# Substitutions in a minibinder against a halobacterial UspA domain

An acidic helix poses an awkward chemical problem for a binder. Its glutamates are flexible and well hydrated, and burying them costs energy that new interactions must repay. The site on this target, a UspA domain protein from Halobacteria, was such a helix, with leucine, alanine and arginine scattered among the acids and a strand bearing aromatic residues alongside.

Target sequence: MVEYETILIPTDGSHSAERGIEHGLGIARDNEAAVHFVRIIDEARHGTTPALSNYELALEELEAEANSDLRELAERAETHDVDAETYFHRGFPHEEIVEYAESIDADVIVMGKHGSGGSETPHVGSVADRVLRTAECPVFTV

Starting binder, 74 residues: SRRYHMNYPNREEWIEFYKRLLEKLKFVIEELEIAIEIAKGIDPKAVKQLEKALEQYKKRYRKTERMYEKEANQ

Predicted starting complex, target first:
């Protein structure tokens, strides 16, 4: 049996991310592992032409939303008797996910195949594909 | 590479963050209300567009207000 101690679960609030959350919590519970929920606020999608107040305002609203959603996920993990930590950061999603995984010595990344901008196609979304190609730890896409 | 940060930010810092965000949203709402009054009787298409934006910002304000209340009240 492979022992997992630290599981990273990237989330962007999408339906695909929900599958990653469910699967990752199940693995964590079965292995008595800690979970890290991470949300990356994608600056490229929101920062191409800043009117000073509108650009920063939009990012701050996403940070507020991230805080609220991550707190709910931590409470959900608690109901599964899973220790959870939460983190969010502004940046490029795949780079931040991989960097955070290294910083916490994650044993595995569990993520959805598609992001919030993805369709219901059978192929892997761009963020998941980039994480698969660059992460040094195993990546499980669901 | 940096060390990861704690999973829960300081609650007092989040309360201040929400207050500042609400102030910024209120400022945009007030600017839109002024723009609508200026455009009234001059450009009905602009009024329509500005009223849609105003409604969206009021919705965003209420959403943020609920998050602030949740944080402030535990």
């Amino acid at each position: 049996m492979v022992e997992y101690e630290t599981i990273l679960i990237p989330t962007d609030g999408s339906h695909s991310a929900e599958r990653g959350i469910e699967h990752g919590l199940g693995i964590a519970r079965d292995n008595e592992a800690a979970v890290h929920f991470v949300r990356i606020i994608d600056e490229a999608r929101h920062g191409t032409t800043p009117a000073l107040s509108n650009y920063e305002l939009a990012l701050e609203e996403l940070e507020a939303e991230a805080n609220s959603d991550l707190r709910e996920l931590a409470e959900r993990a608690e109901t599964h008797d899973v220790d959870a930590e939460t983190y969010f950061h502004r940046g490029f999603p795949h780079e931040e996910i991989v960097e955070y995984a290294e910083s916490i010595d994650a044993d595995v990344i569990v993520m959805g195949k598609h992001g919030s901008g993805g369709s219901e196609t059978p192929h892997v979304g761009s963020v998941a594909d980039r994480v698969l190609r660059t992460a040094e730890c195993p990546v499980f896409t669901v | 590479s940096r060390r990861y940060h704690m999973n829960y930010p300081n609650r007092e810092e989040w309360i201040e963050f929400y207050k500042r965000l609400l102030e910024k949203l209120k400022f945009v709402i007030e600017e839109l209300e002024i723009a609508i009054e200026i455009a009234k009787g001059i450009d009905p298409k602009a009024v329509k567009q500005l009223e849609k934006a105003l409604e969206q910002y009021k919705k965003r304000y209420r959403k943020t207000e609920r998050m602030y209340e949740k944080e402030a009240n535990q």

Every structure and every effect on binding described here was computed by a predictive model, and none was measured. The binder's second and third helices lay against the target helix, while its first reached toward the strand. A script chose the substitutions, all in the binder. Each mutant was built from and compared with the baseline, the best design up to that point.

## K24Q/E71I

Binder K24, in helix 2, lay against target L57 and formed a salt bridge with target E60. Binder E71, in helix 3, paired with target R71. The mutant ranked far worse and was dropped. The model could not place it with confidence. Neither glutamine nor isoleucine carries a charge, so the loss of two ion pairs was a plausible cause, although their shares could not be separated.

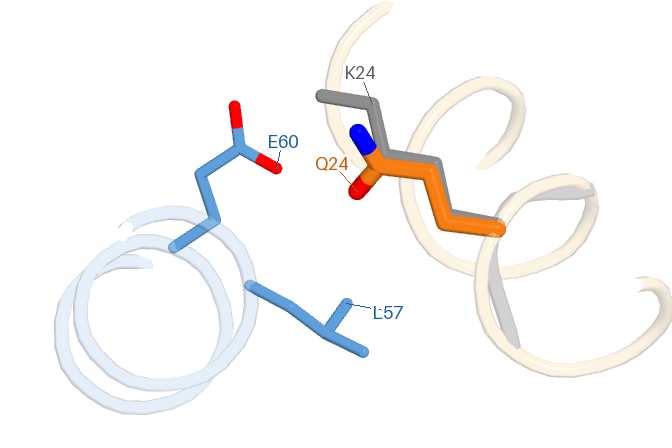
K24Q near target L57 and E60, with the mutant overlaid on the baseline pose (old side chain gray, new orange, target residues blue). In every panel, a dashed line is a polar contact in that particular model; the text counts only contacts that most of the models share.

## H5Y/L21E

Binder H5, in helix 1, only grazed target E85, T86 and Y100, whereas L21, in helix 2, rested on target E60 and E61. Predicted affinity was much lower, and the baseline stayed. No reliable pose emerged. L21E was the likelier culprit, since it put a carboxylate where leucine had covered the carbon stems of two glutamates.

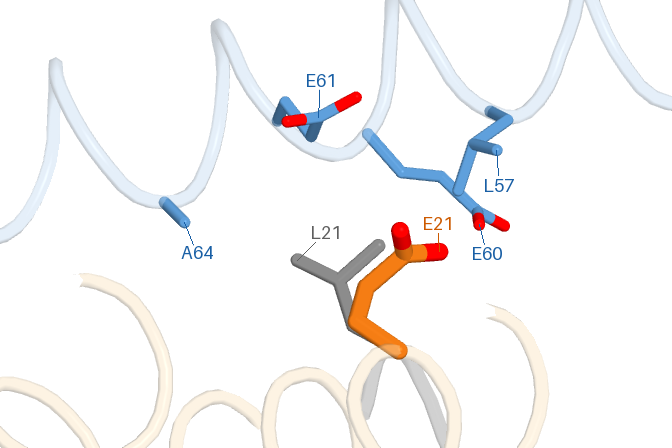
L21E overlaid on the baseline pose, with target L57, E60, E61 and A64.

## R3Y/Y57P

R3, in the binder's first helix, had no consistent partner, and Y57, in its third, hydrogen-bonded to target N54. By the model, this mutant was far less likely to bind, and it was set aside. Its placement was uncertain. Proline cannot make tyrosine's hydrogen bond and may also have distorted helix 3, though a contribution from R3Y could not be excluded.

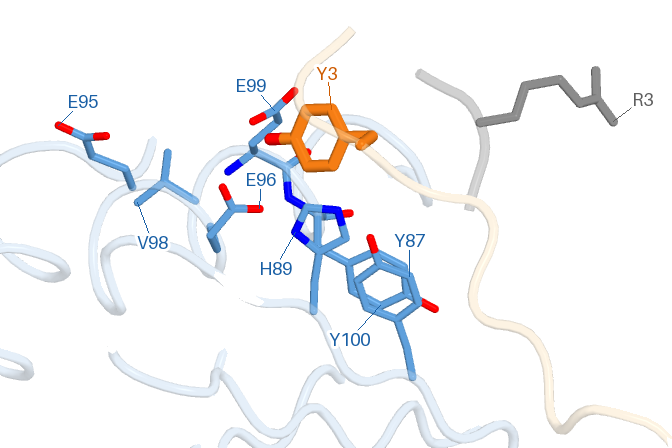
R3Y overlaid on the baseline pose, near target Y87, H89, E99 and Y100.

## V28Q/R60Q

Binder V28, in helix 2, brushed target L57. Binder R60, in helix 3, lay along target E61 and formed a salt bridge with it. The pair ranked much worse and was not kept. Again there was no dependable pose. Glutamine can donate hydrogen bonds but cannot offset a glutamate's charge, and a polar group beside the target's leucine may have added to the cost.

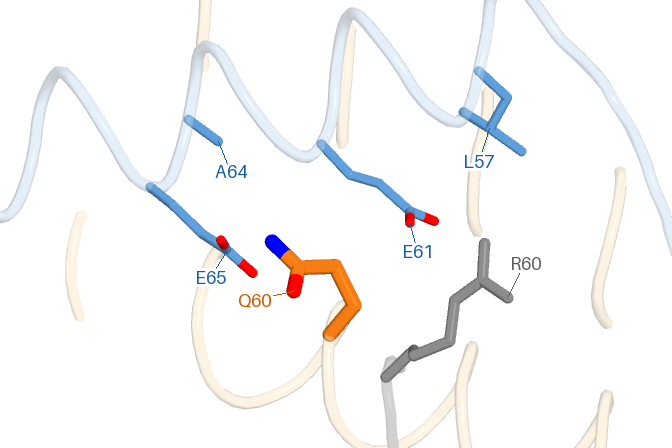
R60Q with target L57, E61, A64 and E65.

## H5N/Y8N

Both positions were in helix 1, where H5 made only glancing contacts and Y8 had no regular partner. Predicted affinity was essentially unchanged, so the baseline stood. The pose shifted: binder N8 hydrogen-bonded to the side chain and backbone of target T86, and N5 grazed target Y87 and H89. Such exposed hydrogen bonds may have done little more than replace bonds to water.

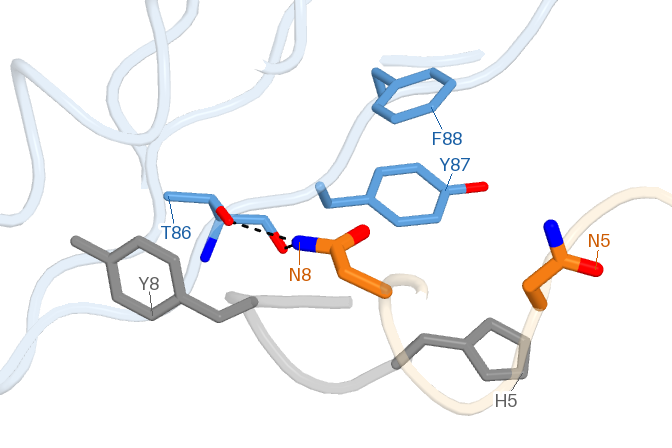
H5N/Y8N with target T86, Y87 and F88, the old binder overlaid on the new pose.

## F17H/Y57L

Binder F17, in helix 2, covered target E60 and A64, while Y57 held its hydrogen bond to target N54. This mutant ranked worse and was discarded. Binder H17 barely reached target E60, and the new leucine had no lasting contact. Binder W14 and L25 picked up some packing, apparently too little to replace the phenyl ring and the hydrogen bond.

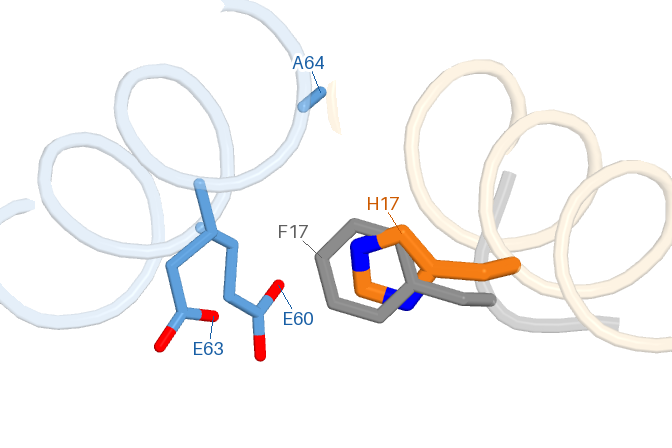
F17H with target E60, E63 and A64.

## E33K/M67I

E33, in binder helix 2, had no steady contact with the target. M67, in helix 3, spread across target A64, E65 and S68. The model rated the mutant more likely to bind, and it became the baseline.

Binder I67 packed only against target E65, but binder K63 now lay against that glutamate too, and binder E71 gained a hydrogen bond to target S68. The shorter isoleucine may have let its neighbors settle closer. K33 still had no partner, though reversing its charge could have helped at a distance against so acidic a protein.

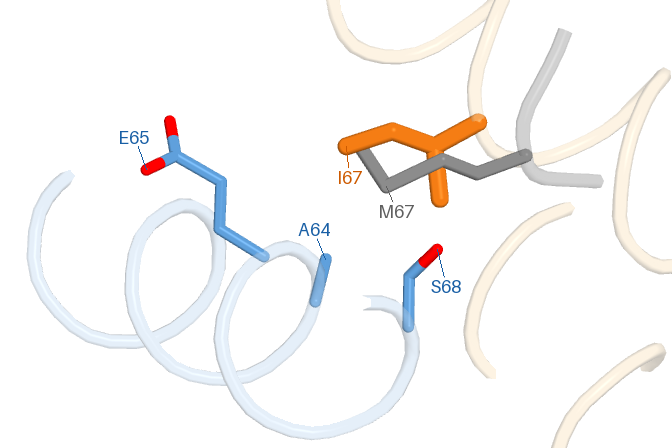
M67I with target A64, E65 and S68.

## F17Y/Y18S

In binder helix 2, F17 sat on target E60 and A64, and Y18 packed against target A64 while hydrogen-bonding to target N67. Predicted affinity fell, and neither substitution was kept. Binder Y17 stayed on target E60 and bonded to its backbone, but left A64. S18 made no steady contact, and binder E71 lost its bond to target S68. New contacts from binder Y4 and W14 seemingly could not make up for taking two rings off the target's alanine.

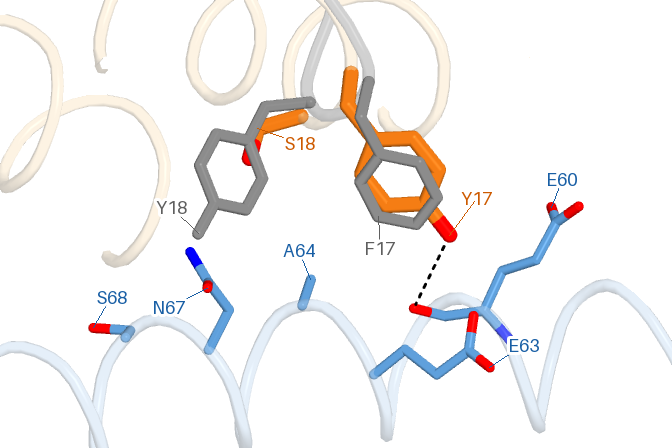
F17Y/Y18S with target E60, E63, A64, N67 and S68.

## K24R/I67Y

Binder K24 touched target L57 and paired with E60, and binder I67 rested on target E65. The mutant ranked worse, leaving the baseline in place. R24 preserved both of lysine's interactions. Y67 covered target A64, E65 and S68, and binder Y4 gained contacts elsewhere, yet binder K63's packing and E71's hydrogen bond disappeared. Those two had appeared alongside isoleucine, suggesting that a larger side chain at binder position 67 got in its neighbors' way.

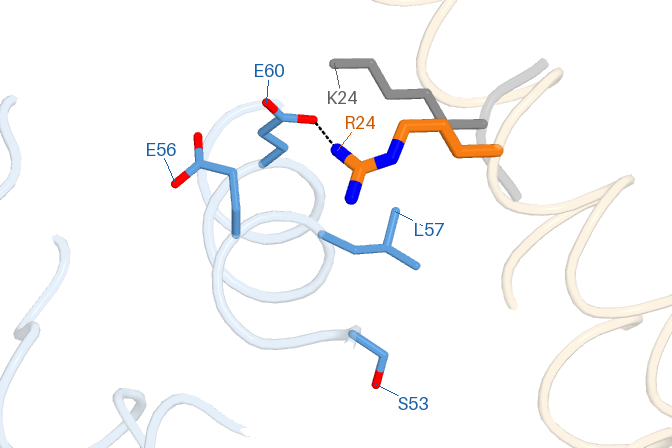
K24R with target S53, E56, L57 and E60.

## R60K/E71L

Binder R60 was paired with target E61. Binder E71 packed against and hydrogen-bonded to target S68, besides bridging to R71. The mutant was much less likely to bind, by the model, and was dropped. No trustworthy pose was found. Lysine kept the charge at position 60, so suspicion fell mainly on leucine, which could make neither of E71's polar interactions. Arginine's reach and shape may also have mattered.

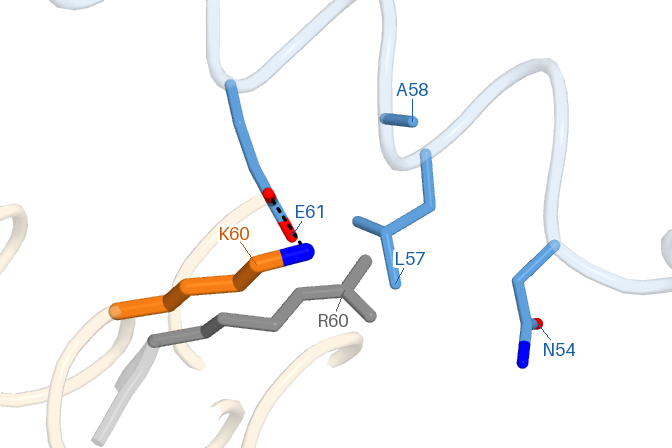
R60K with target N54, L57, A58 and E61.

## R3Y/K24E

In this baseline, binder R3 grazed target H36 and Y100, and K24 retained its contacts with target L57 and E60. Predicted affinity dropped sharply, and the baseline was retained. Y3 found no steady partner. Binder E24 still packed against target L57 but brought a negative charge close to target E60. Turning attraction into repulsion was the simplest explanation, although R3Y was never tested alone.

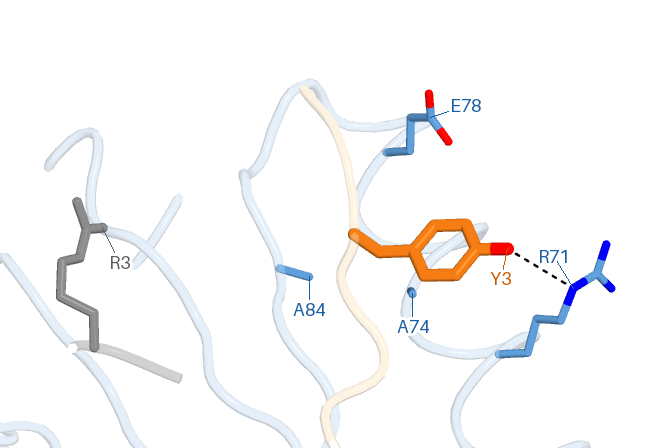
R3Y with target R71, A74, E78 and A84, the old binder overlaid on the new pose.

## T64M/Q74R

Binder T64, in helix 3, scarcely reached target E61, and Q74, at the binder's C-terminus, skimmed target R71 and E75. This mutant ranked better and took over as the baseline.

Binder M64 packed against target E61 and A64. Binder R74 lay on target R71 and E75 and formed a salt bridge with the latter, despite the like charge of the nearby arginine. Both longer side chains turned marginal contacts into fuller ones, so either or both could have supplied the gain.

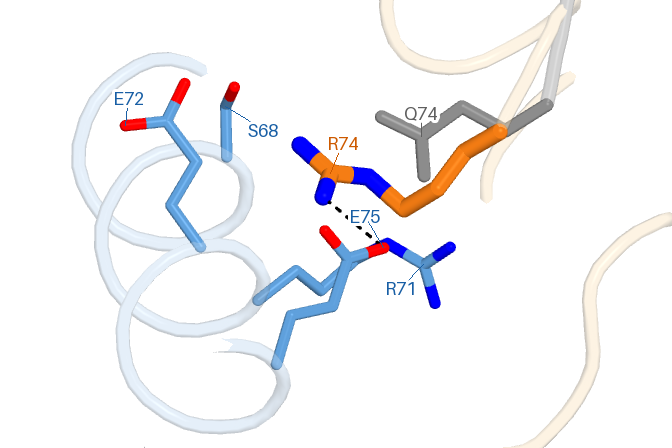
Q74R with target S68, R71, E72 and E75.

## N7Q/K63E

Binder N7, in helix 1, now packed against target F88 and hydrogen-bonded to its backbone. Binder K63, in helix 3, lay along target E65 in a salt bridge. Binding was predicted to be weaker, and the mutant went no further. Neither new residue held a contact, though binder Y4 met target H89. Glutamine may have been too long for the backbone bond, and the new glutamate was probably repelled by target E65.

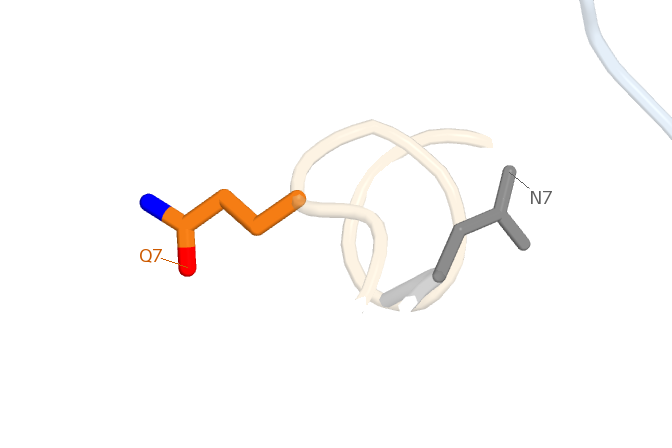
N7Q, with the old binder overlaid on the new pose and no target residue near enough to draw.

## L21T/E71K

Binder L21 spanned target L57, E60 and E61, while binder E71 engaged target S68 and R71. The result ranked far worse and was discarded. T21 reached only target E61. Binder K71 still touched target S68 but faced R71 with a like charge, and nearby binder K70 and R74 lost contacts. Reduced packing and repulsion probably both counted. Even on this acidic helix, an added positive charge appeared to need a suitable partner.

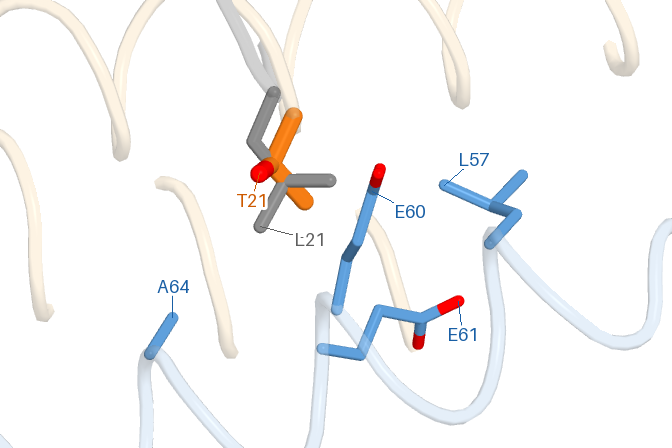
L21T with target L57, E60, E61 and A64.

## P9A/A72E

Neither binder P9, in the loop after helix 1, nor A72, near the end of helix 3, had a steady target contact. Predicted affinity was higher, and both substitutions entered the baseline. The new residues had no partners either, so the contacts did not explain the gain. An effect on the binder's own conformation was possible.

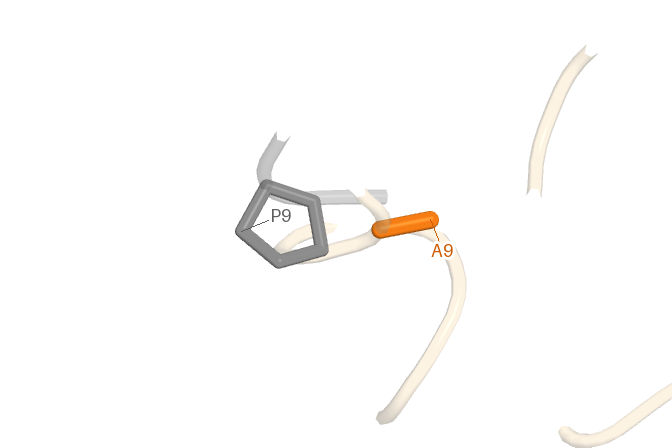
P9A, with no target residue near enough to draw.

## R3P/M6L

In helix 1 of the new baseline, R3 rested on target R90 and M6 just reached target F88. The ranking hardly moved, and the baseline was kept. P3 lost the contact, while L6 packed against target E63 and F88, and binder Y18 gained a bond to the backbone of target A64. These changes were either minor or offset one another.

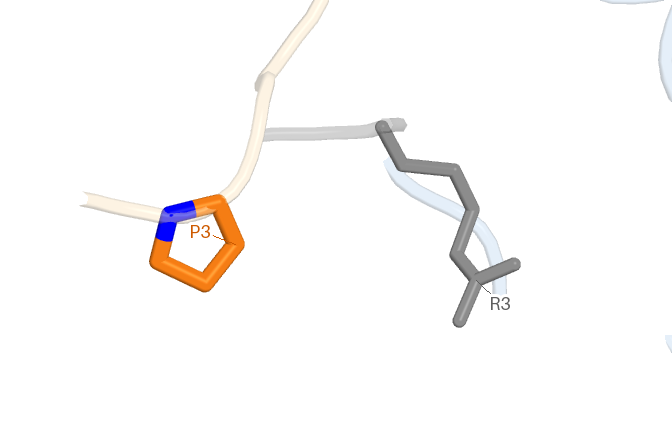
R3P, with the old binder overlaid on the new pose and no target residue near enough to draw.

## I67E/K70R

In helix 3, binder I67 packed against target E65, and K70 formed a salt bridge with target E72. The model judged the mutant far less likely to bind, and it was not adopted. The pose shifted. Binder E67 hydrogen-bonded to target S68, binder E71 lost its hold on that serine, and R70 only brushed target S68, R71 and E72. A carboxylate among the target's acids may have displaced the helix, although K70R could have shared the blame.

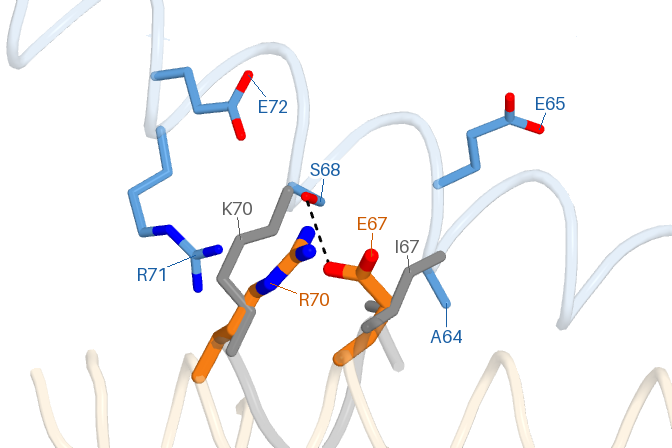
I67E/K70R with target A64, E65, S68, R71 and E72.

## M6L/E55A

Binder M6 lightly touched target F88, and E55, in helix 3, had no regular partner. Predicted affinity stayed about level, so the baseline remained. L6 again packed against target E63 and F88, and A55 made no steady contact. With a different companion substitution, the extra packing once more brought no evident benefit.

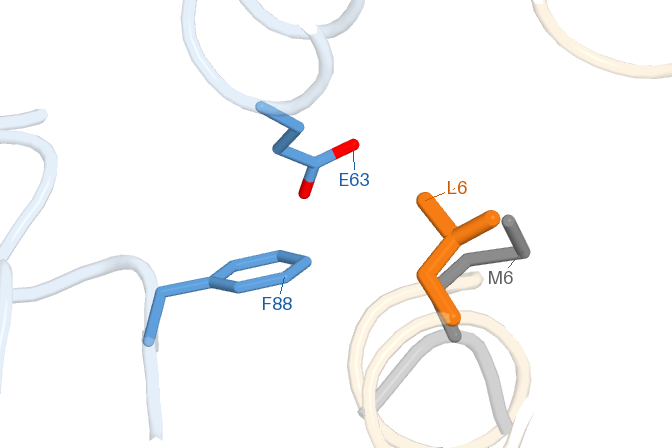
M6L with target E63 and F88.

## R3P/Y68K

Binder R3 lay on target R90, while Y68, in helix 3, had no consistent target contact. The mutant ranked worse and was not carried forward. P3 packed against target H89, and K68 found no partner. Since R3P had been tolerated alongside M6L, Y68K was the likelier cause, perhaps through lost packing within the binder. The interface contacts gave no clear explanation.

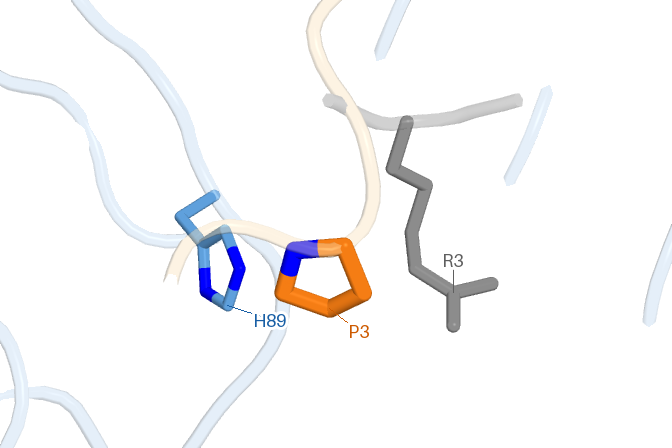
R3P near target H89, with the old binder overlaid on the new pose.

## The best design

The best design carried P9A/E33K/T64M/M67I/A72E/Q74R. It ranked far better than the starting binder, and its interface was predicted with confidence.

Final sequence: SRRYHMNYANREEWIEFYKRLLEKLKFVIEELKIAIEIAKGIDPKAVKQLEKALEQYKKRYRKMERIYEKEENR

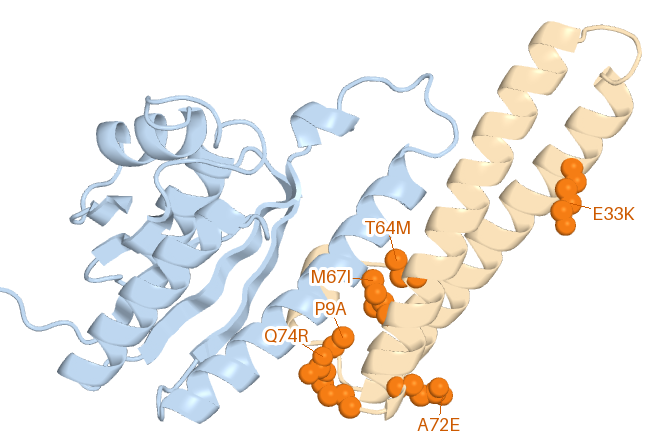
The final complex, with the target pale blue, the binder pale orange and side chains that differ from the start as orange spheres.

## What this target wants from a binder

Because substitutions came in pairs, the preferences at single positions remained inferences. The predictions favored nonpolar cover over target L57, A64 and the stems of E60 and E61, supplied by binder F17, Y18, L21, L25 and M64. Binder W14 extended this patch to target N67 and F88. At binder position 67, designs with compact isoleucine fared better than those with methionine, tyrosine or glutamate.

Around that patch, the predictions favored charges matched one by one. Binder K24 paired with target E60, R60 with E61, K63 with E65, K70 with E72, and R74 with both E72 and E75. Binder position 71 called for the opposite charge, a glutamate facing target R71 and S68, and every mutant that replaced it ranked far worse. Hydrogen bonds from binder N7, Y18 and Y57 to the target's F88 backbone, N67 and N54 completed the interface.

The changes to avoid, by the model, were acids at binder positions 21, 24, 63 and 67, smaller or more polar residues at 17, 18 and 21, and proline within helix 3. Even the charge-preserving swaps at 24, 60 and 70 occurred only in mutants that ranked worse. Extra contacts from helix 1 brought no clear predicted gain, and the favored designs filled out helix 3's contacts while keeping the existing salt bridges.